# Shaping a minibinder against a DinB-like protein

The surface covered by this binder is formed by several helices, a short stretch of strand and the surrounding loops of a DinB-like domain-containing protein from an Acidobacteriota bacterium. It mixes histidines, acidic side chains and nonpolar patches. The binder is a 68-residue miniprotein with three helices.

Target sequence: MAVPAEQTDALQGWLSLAETIEKAIDGLAESDLDLRSGVEGWSIRETVHHLVEANLIASNILIAALANSGCVYDWSWVNPDKSWMHRLGYDEAPTGPALQTLRKLSEHIAGLIGTHSDGLLRKVQLLDAPGAKPHTETVRDLLVEQIEHAEGHLRTVAEMRTAHGR

Starting binder: SLAEPLRRFRRRGSFQFGYLYRLLEAYHERRRNGEGSDDDEEAREAIRAHAAAFPDNPIIQDLYREVA

Modelled complex:
Amino acid sequence: MAVPAEQTDALQGWLSLAETIEKAIDGLAESDLDLRSGVEGWSIRETVHHLVEANLIASNILIAALANSGCVYDWSWVNPDKSWMHRLGYDEAPTGPALQTLRKLSEHIAGLIGTHSDGLLRKVQLLDAPGAKPHTETVRDLLVEQIEHAEGHLRTVAEMRTAHGR
Amino acid sequence: SLAEPLRRFRRRGSFQFGYLYRLLEAYHERRRNGEGSDDDEEAREAIRAHAAAFPDNPIIQDLYREVA
Repeated sequence: MAVPAEQTDALQGWLSLAETIEKAIDGLAESDLDLRSGVEGWSIRETVHHLVEANLIASNILIAALANSGCVYDWSWVNPDKSWMHRLGYDEAPTGPALQTLRKLSEHIAGLIGTHSDGLLRKVQLLDAPGAKPHTETVRDLLVEQIEHAEGHLRTVAEMRTAHGR
Repeated sequence: SLAEPLRRFRRRGSFQFGYLYRLLEAYHERRRNGEGSDDDEEAREAIRAHAAAFPDNPIIQDLYREVA
């Protein structure tokens, strides 16, 4: 059975996330990863780790949607601010292992989605904050949101590179 | 006005807040066009809950003040 074009695009974007990040930082010396956005204060290194972390969390949500379509997933505990990132060591940790993890995890999750004829249509109700109304997202919606999330941060990385002549 | 806080919120781009961003952007666009929607209350409730949950997030606090 042929997969609709927009489903293929979302899966391909998801599978390409590690490569997309690698291309965005290509040519940077190790010390260049410590360049920071002025207003936001995040380094490129922290941004890469943040993107990998987002994929890890999304992968857990995606598994819940695939196994228990329609279930409620409470992720209101997630608050990736500077304190959160500092406690995890994102300002110092090497990015290589993180990107290797992202690549293999993306492949694994895409494989799980593909074993279900309706995989992209399965869904989850996300609780984003205590007291908020849950909202329904399909597997496809979550993949698209991850791609857009990465694109937004990587535009900021590109701006930092331009600002520093790197 | 919601325009400036929404730009800052977009740039900070946490995966968790993607839905809130989309609700508030749609809410802002409807206000600019003089339109009302049943979805306006959902947007107000969402930002209220987020402002309560994340009192130390200045962008979320700014968004709440502009919507309230």

All structures and outcomes here are computed, and none is confirmed by experiment. Each mutant is compared with the parent sequence, meaning the best design up to that point. Replacements are always in the binder.

## The loop after the first helix

Should S to T at loop position 14 be considered a gain-of-binding replacement?

Prediction: No, it loses a great deal of binding. The binder's S14 only grazes target H50, P80 and H149, yet the mutant has no reliable placement on the target. Such light contacts do not explain the loss, though a branched side chain may distort the loop. The parent sequence stays.

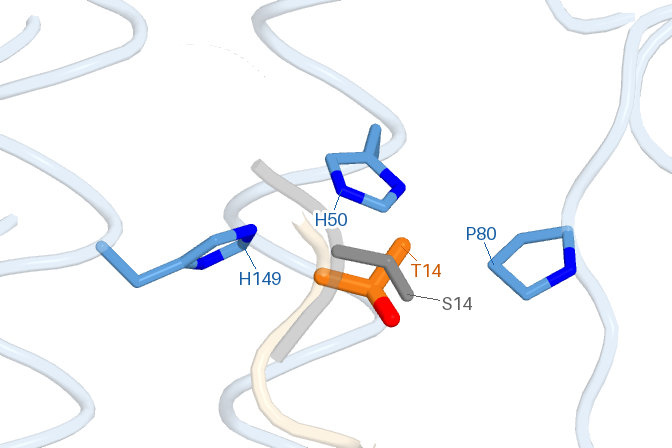
S to T at position 14 near target H50, P80 and H149, with the old side chain gray, the new one orange and target residues blue. Dashes in these pictures mark polar contacts in a single prediction; the text follows the consensus of the predictions, so the two can differ.

How should a mutant with Q to N at position 16 and G to S at position 36, both in loops, rank against the parent sequence?

Prediction: Far below it. The binder's Q16 rests against target W75 and V78 and hydrogen bonds to the V78 backbone, while G36 has no regular partner. The mutant finds no convincing binding mode. Asparagine may be too short, but this pair cannot separate the two effects. Neither replacement is kept.

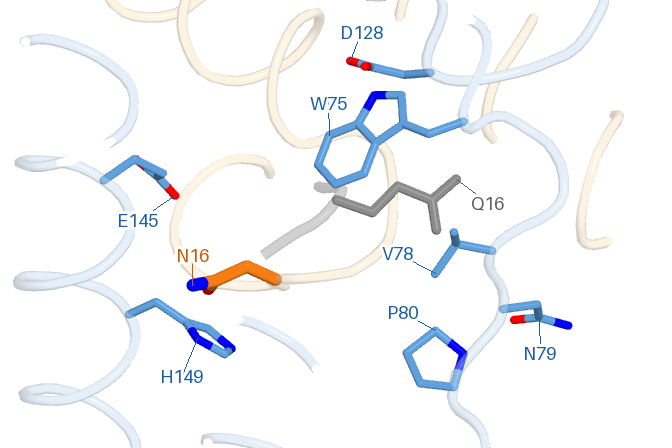
Q to N at position 16, overlaid on the earlier pose, with target W75, V78, P80 and D128.

How does F to N at loop position 15, together with R to F at position 22 in the second helix, change affinity?

Prediction: It probably lowers it sharply. The binder's F15 sits in a pocket lined by target A54, A58, W75, E145, Q146 and H149, and R22 forms salt bridges with target E137 and E145. The mutant gives up both the nonpolar filling and the charge pairing, and its placement becomes uncertain. Either loss could be responsible, and both replacements are dropped.

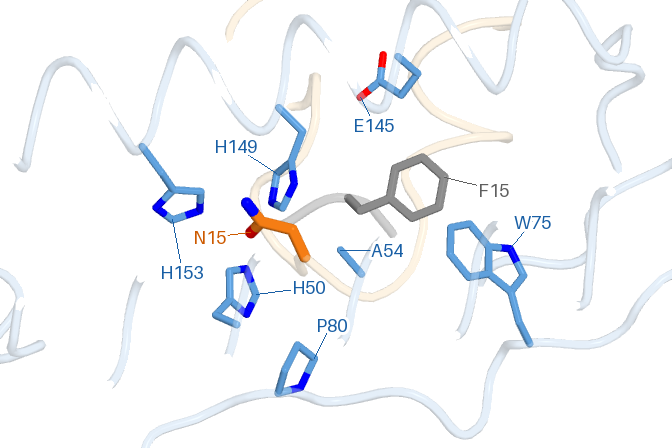
F to N at position 15, overlaid on the earlier pose, among target A54, W75, E145 and H149.

Is it true that G to V at loop position 13 would leave binding unaffected?

Prediction: Yes, essentially unaffected. Both glycine and valine hydrogen bond through their backbone to target H149 and H153. The main chain appears to do the work here, with room for a side chain but no reward for this one. The parent sequence keeps G13.

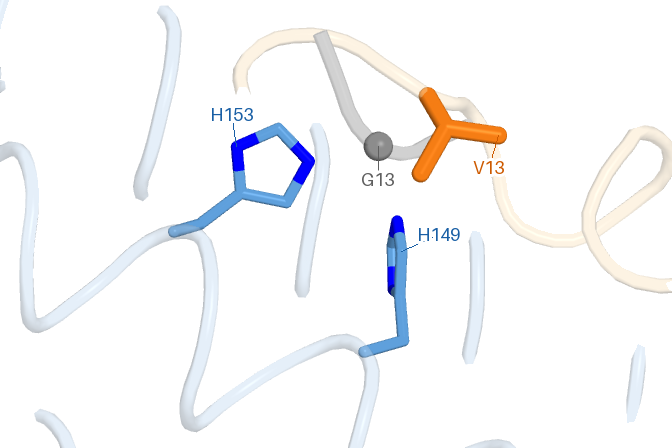
G to V at position 13 beside target H149 and H153.

## The acidic patches and the target's loops

Claim: the mutant with R to L at position 11, in the first helix, binds better than the parent sequence. Agree or disagree?

Prediction: Disagree; it binds far worse. The binder's R11 makes a salt bridge with target E159, which uncharged leucine cannot supply. The mutant has no dependable pose, suggesting that this charge pair helps position the binder. R11 stays.

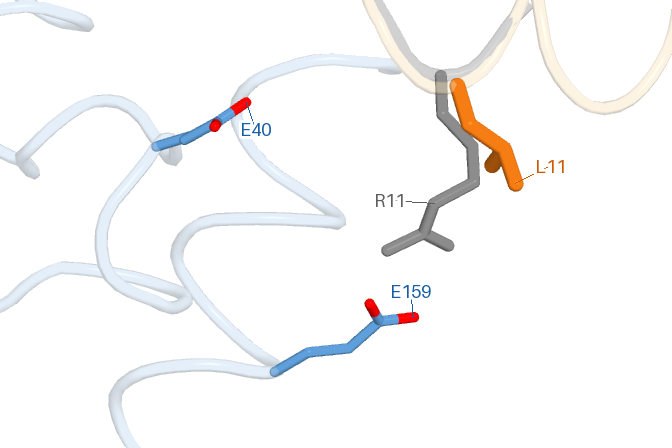
R to L at position 11 near target E40 and E159.

Does F to Y at position 54, in the loop after the third helix, count as a gain-of-binding replacement?

Prediction: No, binding is neutral. The binder's F54 leans on target N79. Tyrosine keeps that contact, reaches target A129 and hydrogen bonds to the backbone of target S76 and D128. These additions bring no clear benefit, perhaps because they only replace bonds to water. F54 is retained.

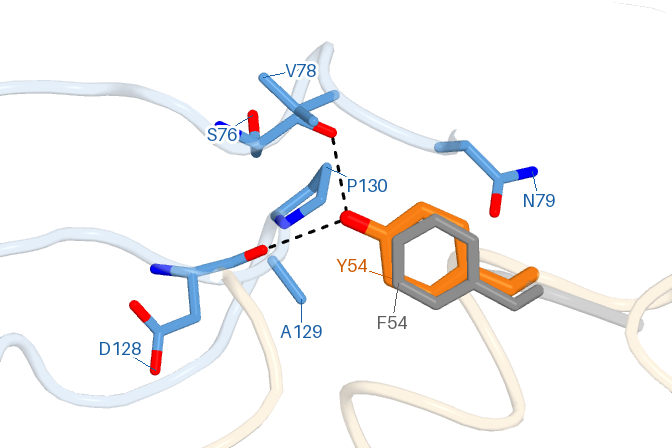
F to Y at position 54 with target S76, N79, D128 and A129.

Where should Q to N at position 16, on its own, rank against the parent sequence?

Prediction: Far below it. The contacts of Q16 with target W75 and V78 give way to an uncertain placement, so this replacement is enough for a large loss without any change at position 36. Asparagine has the same amide on a chain one carbon shorter, which suggests that reach matters. It is not adopted.

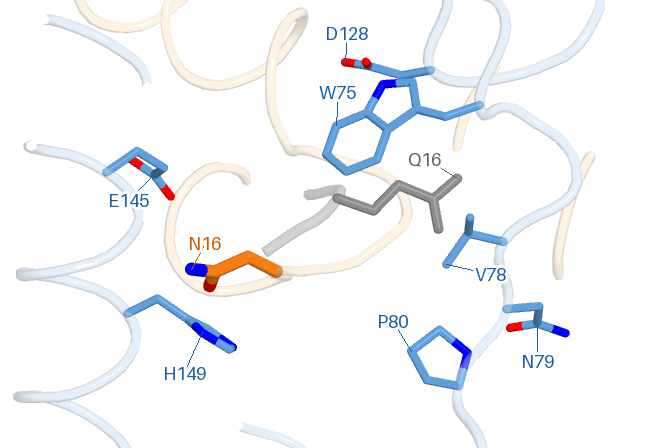
Q to N at position 16, overlaid on the earlier pose, near target W75, V78 and N79.

What do R to N at position 11 and Q to I at position 16 together do to affinity?

Prediction: They probably lower it. Asparagine lacks the charge that pairs with target E159, and isoleucine has no polar tip to offer the backbone of target V78. The mutant settles into no trustworthy pose, and the blame cannot be divided. The parent sequence stands.

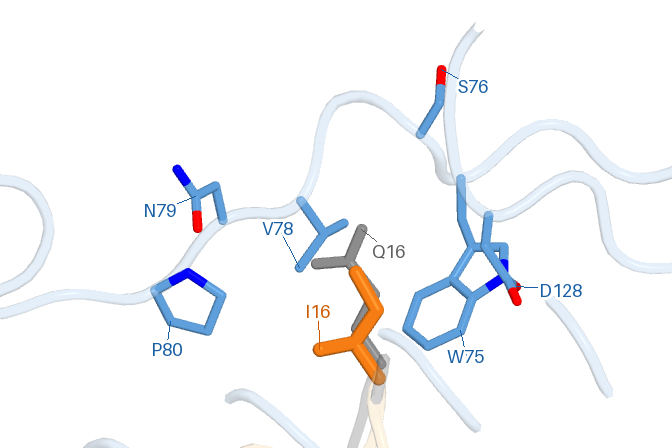
Q to I at position 16 with target W75, V78, P80 and D128.

Would R to I at position 22, combined with F to S at position 54, leave binding unaffected?

Prediction: No, binding would drop steeply. Isoleucine cannot form the salt bridges with target E137 and E145, and serine offers little surface to target N79. No clear binding mode emerges. This is another loss involving R22, but again it has a companion replacement, so its share is unknown. Both are discarded.

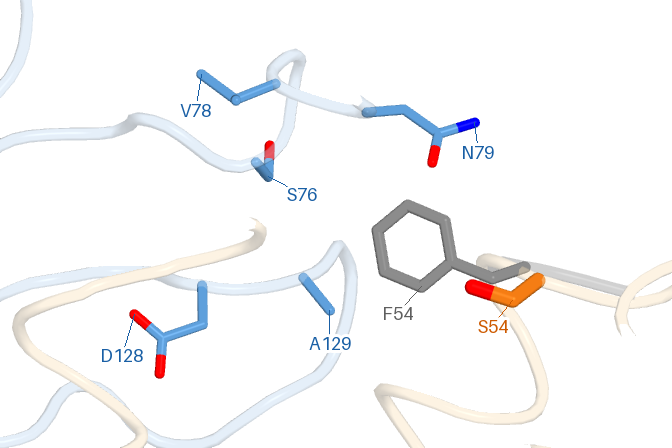
F to S at position 54, overlaid on the earlier pose, near target S76, N79 and A129.

## The first helix and the pocket beside W75

Claim: R to Q at position 10, in the first helix, plus F to L at position 15 makes a better binder. Agree or disagree?

Prediction: Disagree; it is about equal. The binder's R10 lies near the like charge of target R155, whereas glutamine makes no lasting contact. L15 still touches target W75, E145, Q146 and H149 but no longer reaches A54 and A58. Less repulsion might offset a less completely filled pocket, or both effects might be small. The parent sequence is unchanged.

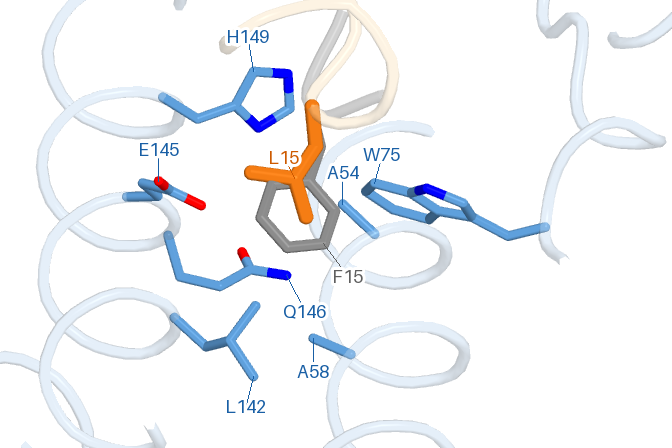
F to L at position 15 among target A54, A58, W75, E145, Q146 and H149.

Should F to Y at position 15 with Q to P at position 16 be considered a gain-of-binding mutant?

Prediction: No, it loses binding. Tyrosine brings a hydroxyl to the pocket by target A54 and W75, while proline constrains the loop and cannot donate a hydrogen bond to target V78. Either could explain why the mutant's placement is unresolved. Neither goes forward.

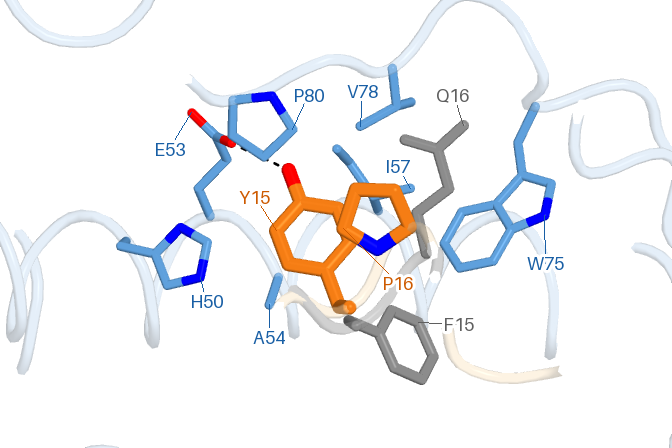
F to Y at position 15 and Q to P at position 16, with target A54, I57, W75 and V78.

How should R to F at position 11 rank against the parent sequence?

Prediction: Far below it. Like leucine, phenylalanine cannot make the salt bridge to target E159, and no reliable pose results. Aromatic bulk appears to be no substitute for positive charge, so R11 remains.

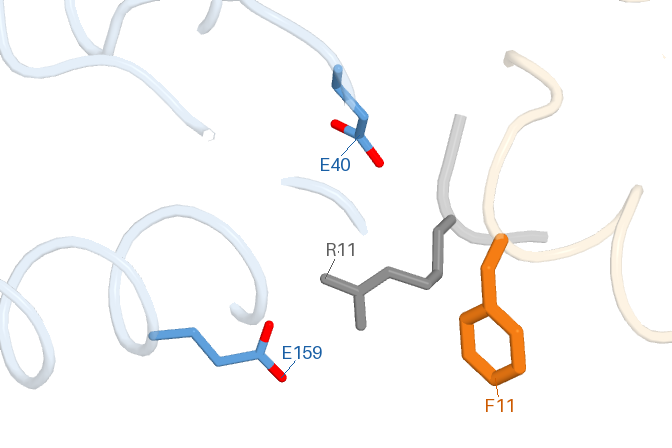
R to F at position 11, overlaid on the earlier pose, near target E40 and E159.

## The backbone around V78 and D128

How does Q to K at position 16 change affinity for the target?

Prediction: It probably raises it greatly. Where glutamine hydrogen bonds only to the backbone of target V78, lysine also bonds to that of W75 and D128, and its packing extends to P80 and D128. A long, flexible chain with a positive tip plausibly suits these backbone carbonyls and ties two target loops together. Elsewhere, binder F17 and N57 pick up target N79, binder R10 is no longer close to target R155, and binder A53 leaves target P130. This mutant becomes the parent sequence.

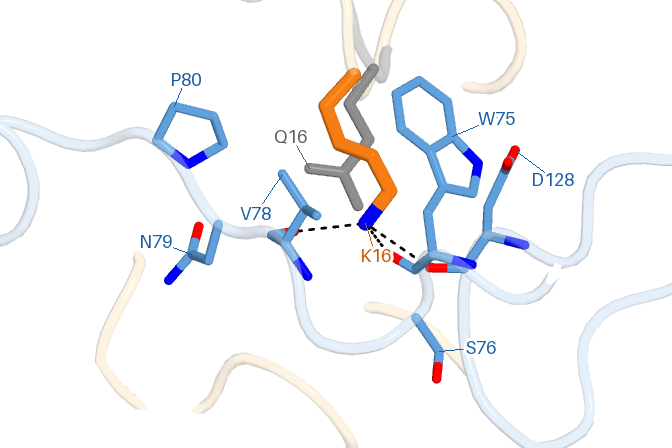
Q to K at position 16 with target W75, V78, P80 and D128.

Is it true that F to W at position 15 with K to P at position 16 would leave binding unaffected?

Prediction: No, binding would fall a long way. In the parent sequence, F15 fills its pocket, now including target L142, and K16 bonds to target W75, V78 and D128. Tryptophan may be too large, and proline cannot make those hydrogen bonds. The mutant has no credible pose, and the causes cannot be separated. Both replacements are set aside.

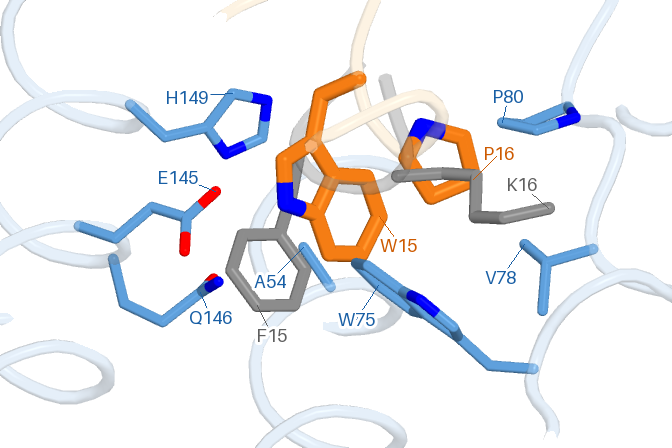
F to W at position 15 and K to P at position 16, with target W75, V78, E145 and H149.

Claim: K to L at position 16 improves on the parent sequence. Agree or disagree?

Prediction: Disagree; it binds far worse. Leucine offers nonpolar surface but no side-chain hydrogen bonds to target W75, V78 or D128, and the placement becomes uncertain. Packing alone seems insufficient here. K16 stays.

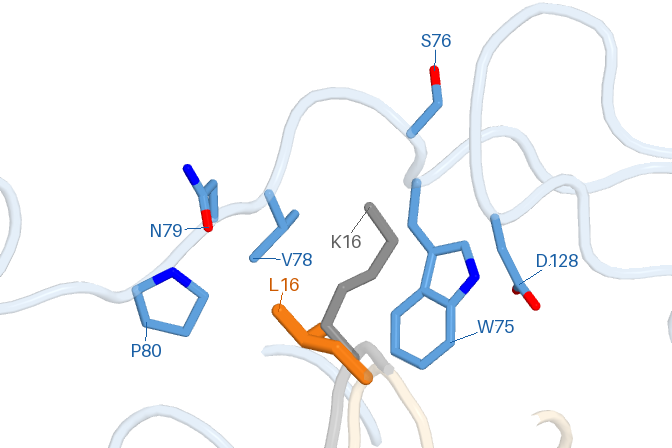
K to L at position 16 near target W75, V78, P80 and D128.

Is K to R at position 16 a gain-of-binding replacement?

Prediction: No, binding is neutral. Arginine keeps lysine's contacts and adds a hydrogen bond to the backbone of target S76, while binder F17 and N57 lose touch with target N79. Either long, positive side chain appears to suit the site. The parent sequence keeps lysine.

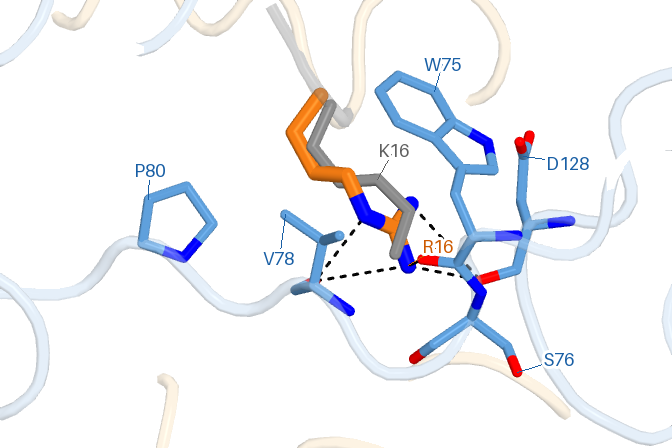
K to R at position 16 with target W75, S76, V78 and D128.

## The second helix, the tail and the pocket

How should a mutant with A to G at position 26, in the second helix, and A to F at position 68, the binder's C-terminus, be ranked?

Prediction: Above the parent sequence. Neither position has a consistent target contact before or after, so the contacts offer no direct explanation, and neither replacement can claim the credit alone. The binder may sit a little differently: its G13 gains a backbone hydrogen bond to target H50, its F15 reaches target I61, and its F17 moves from target N79 to P80. Both replacements enter the parent sequence.

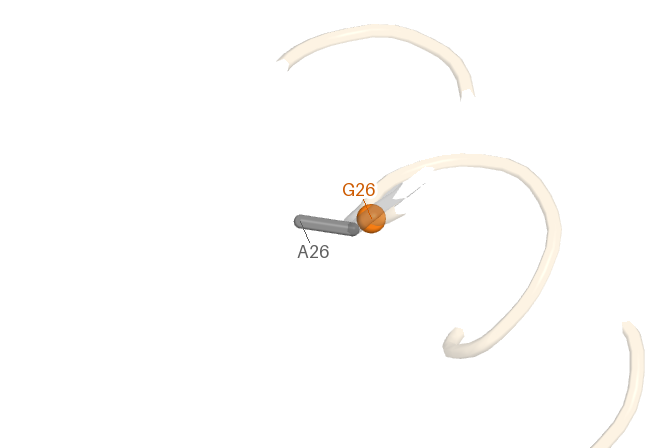
A to G at position 26, with no target residue near enough to be drawn.

How does F to R at position 15 change affinity?

Prediction: It probably lowers it. Arginine forms a salt bridge with target E145, hydrogen bonds to Q146 and rests against H149, but gives up the packing on A54, A58, I61, W75 and L142. Binder R11, R12 and G13 also lose their links to target E159, E40 and H50, respectively. New polar contacts apparently cannot make up for leaving the nonpolar part of the pocket. F15 is kept.

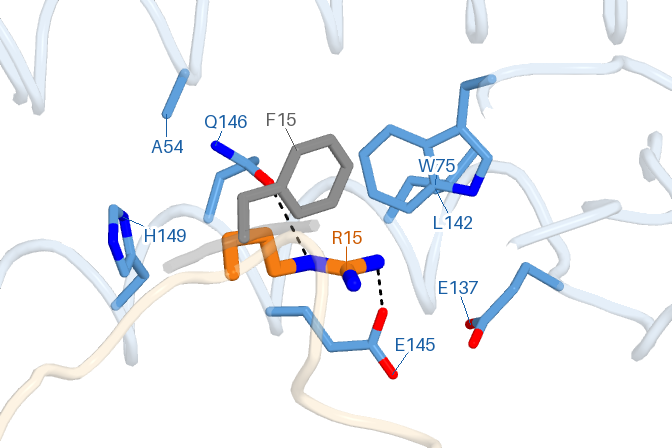
F to R at position 15 among target A54, W75, L142, E145 and Q146.

## What this target wants

The best design carries Q to K at position 16, A to G at position 26 and A to F at position 68. It is predicted to bind far better than the starting binder, with a confidently modelled interface.

Final binder: SLAEPLRRFRRRGSFKFGYLYRLLEGYHERRRNGEGSDDDEEAREAIRAHAAAFPDNPIIQDLYREVF

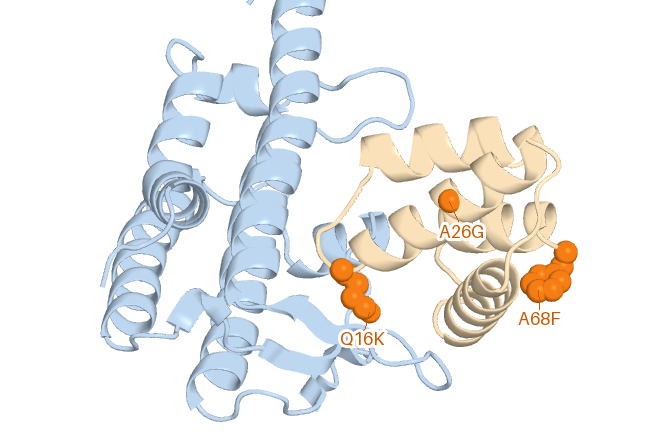
The whole final complex, with the target pale blue, the binder pale orange and the side chains that differ from the start as orange spheres.

The predictions favor an interface centered on binder positions 11 to 16. Position 16 wants a long side chain that donates hydrogen bonds to the backbone of target W75, V78 and D128. Lysine and arginine serve best, glutamine less well, and shorter or nonpolar residues poorly. Position 15 wants a nonpolar side chain for the pocket beside target W75: phenylalanine fits, and leucine is tolerated in the one pairing tried. Position 11 wants a positive charge facing target E159. Position 13 contributes its backbone to the target's histidines, and position 14 is best left as serine.

Around this core, the models support keeping binder R22 against target E137 and E145, and an aromatic ring at position 54 against target N79, although the evidence for needing either comes from paired replacements. G26 and F68 are favored together, for reasons that remain unclear.

The predictions argue against nonpolar residues at position 11, threonine at 14, arginine at 15, and asparagine or leucine at 16. Asparagine, tyrosine and tryptophan at 15, and isoleucine and proline at 16, are suspect but appear only alongside other changes. Extra hydrogen bonds do not by themselves promise better predicted binding, as Y54 and R16 show.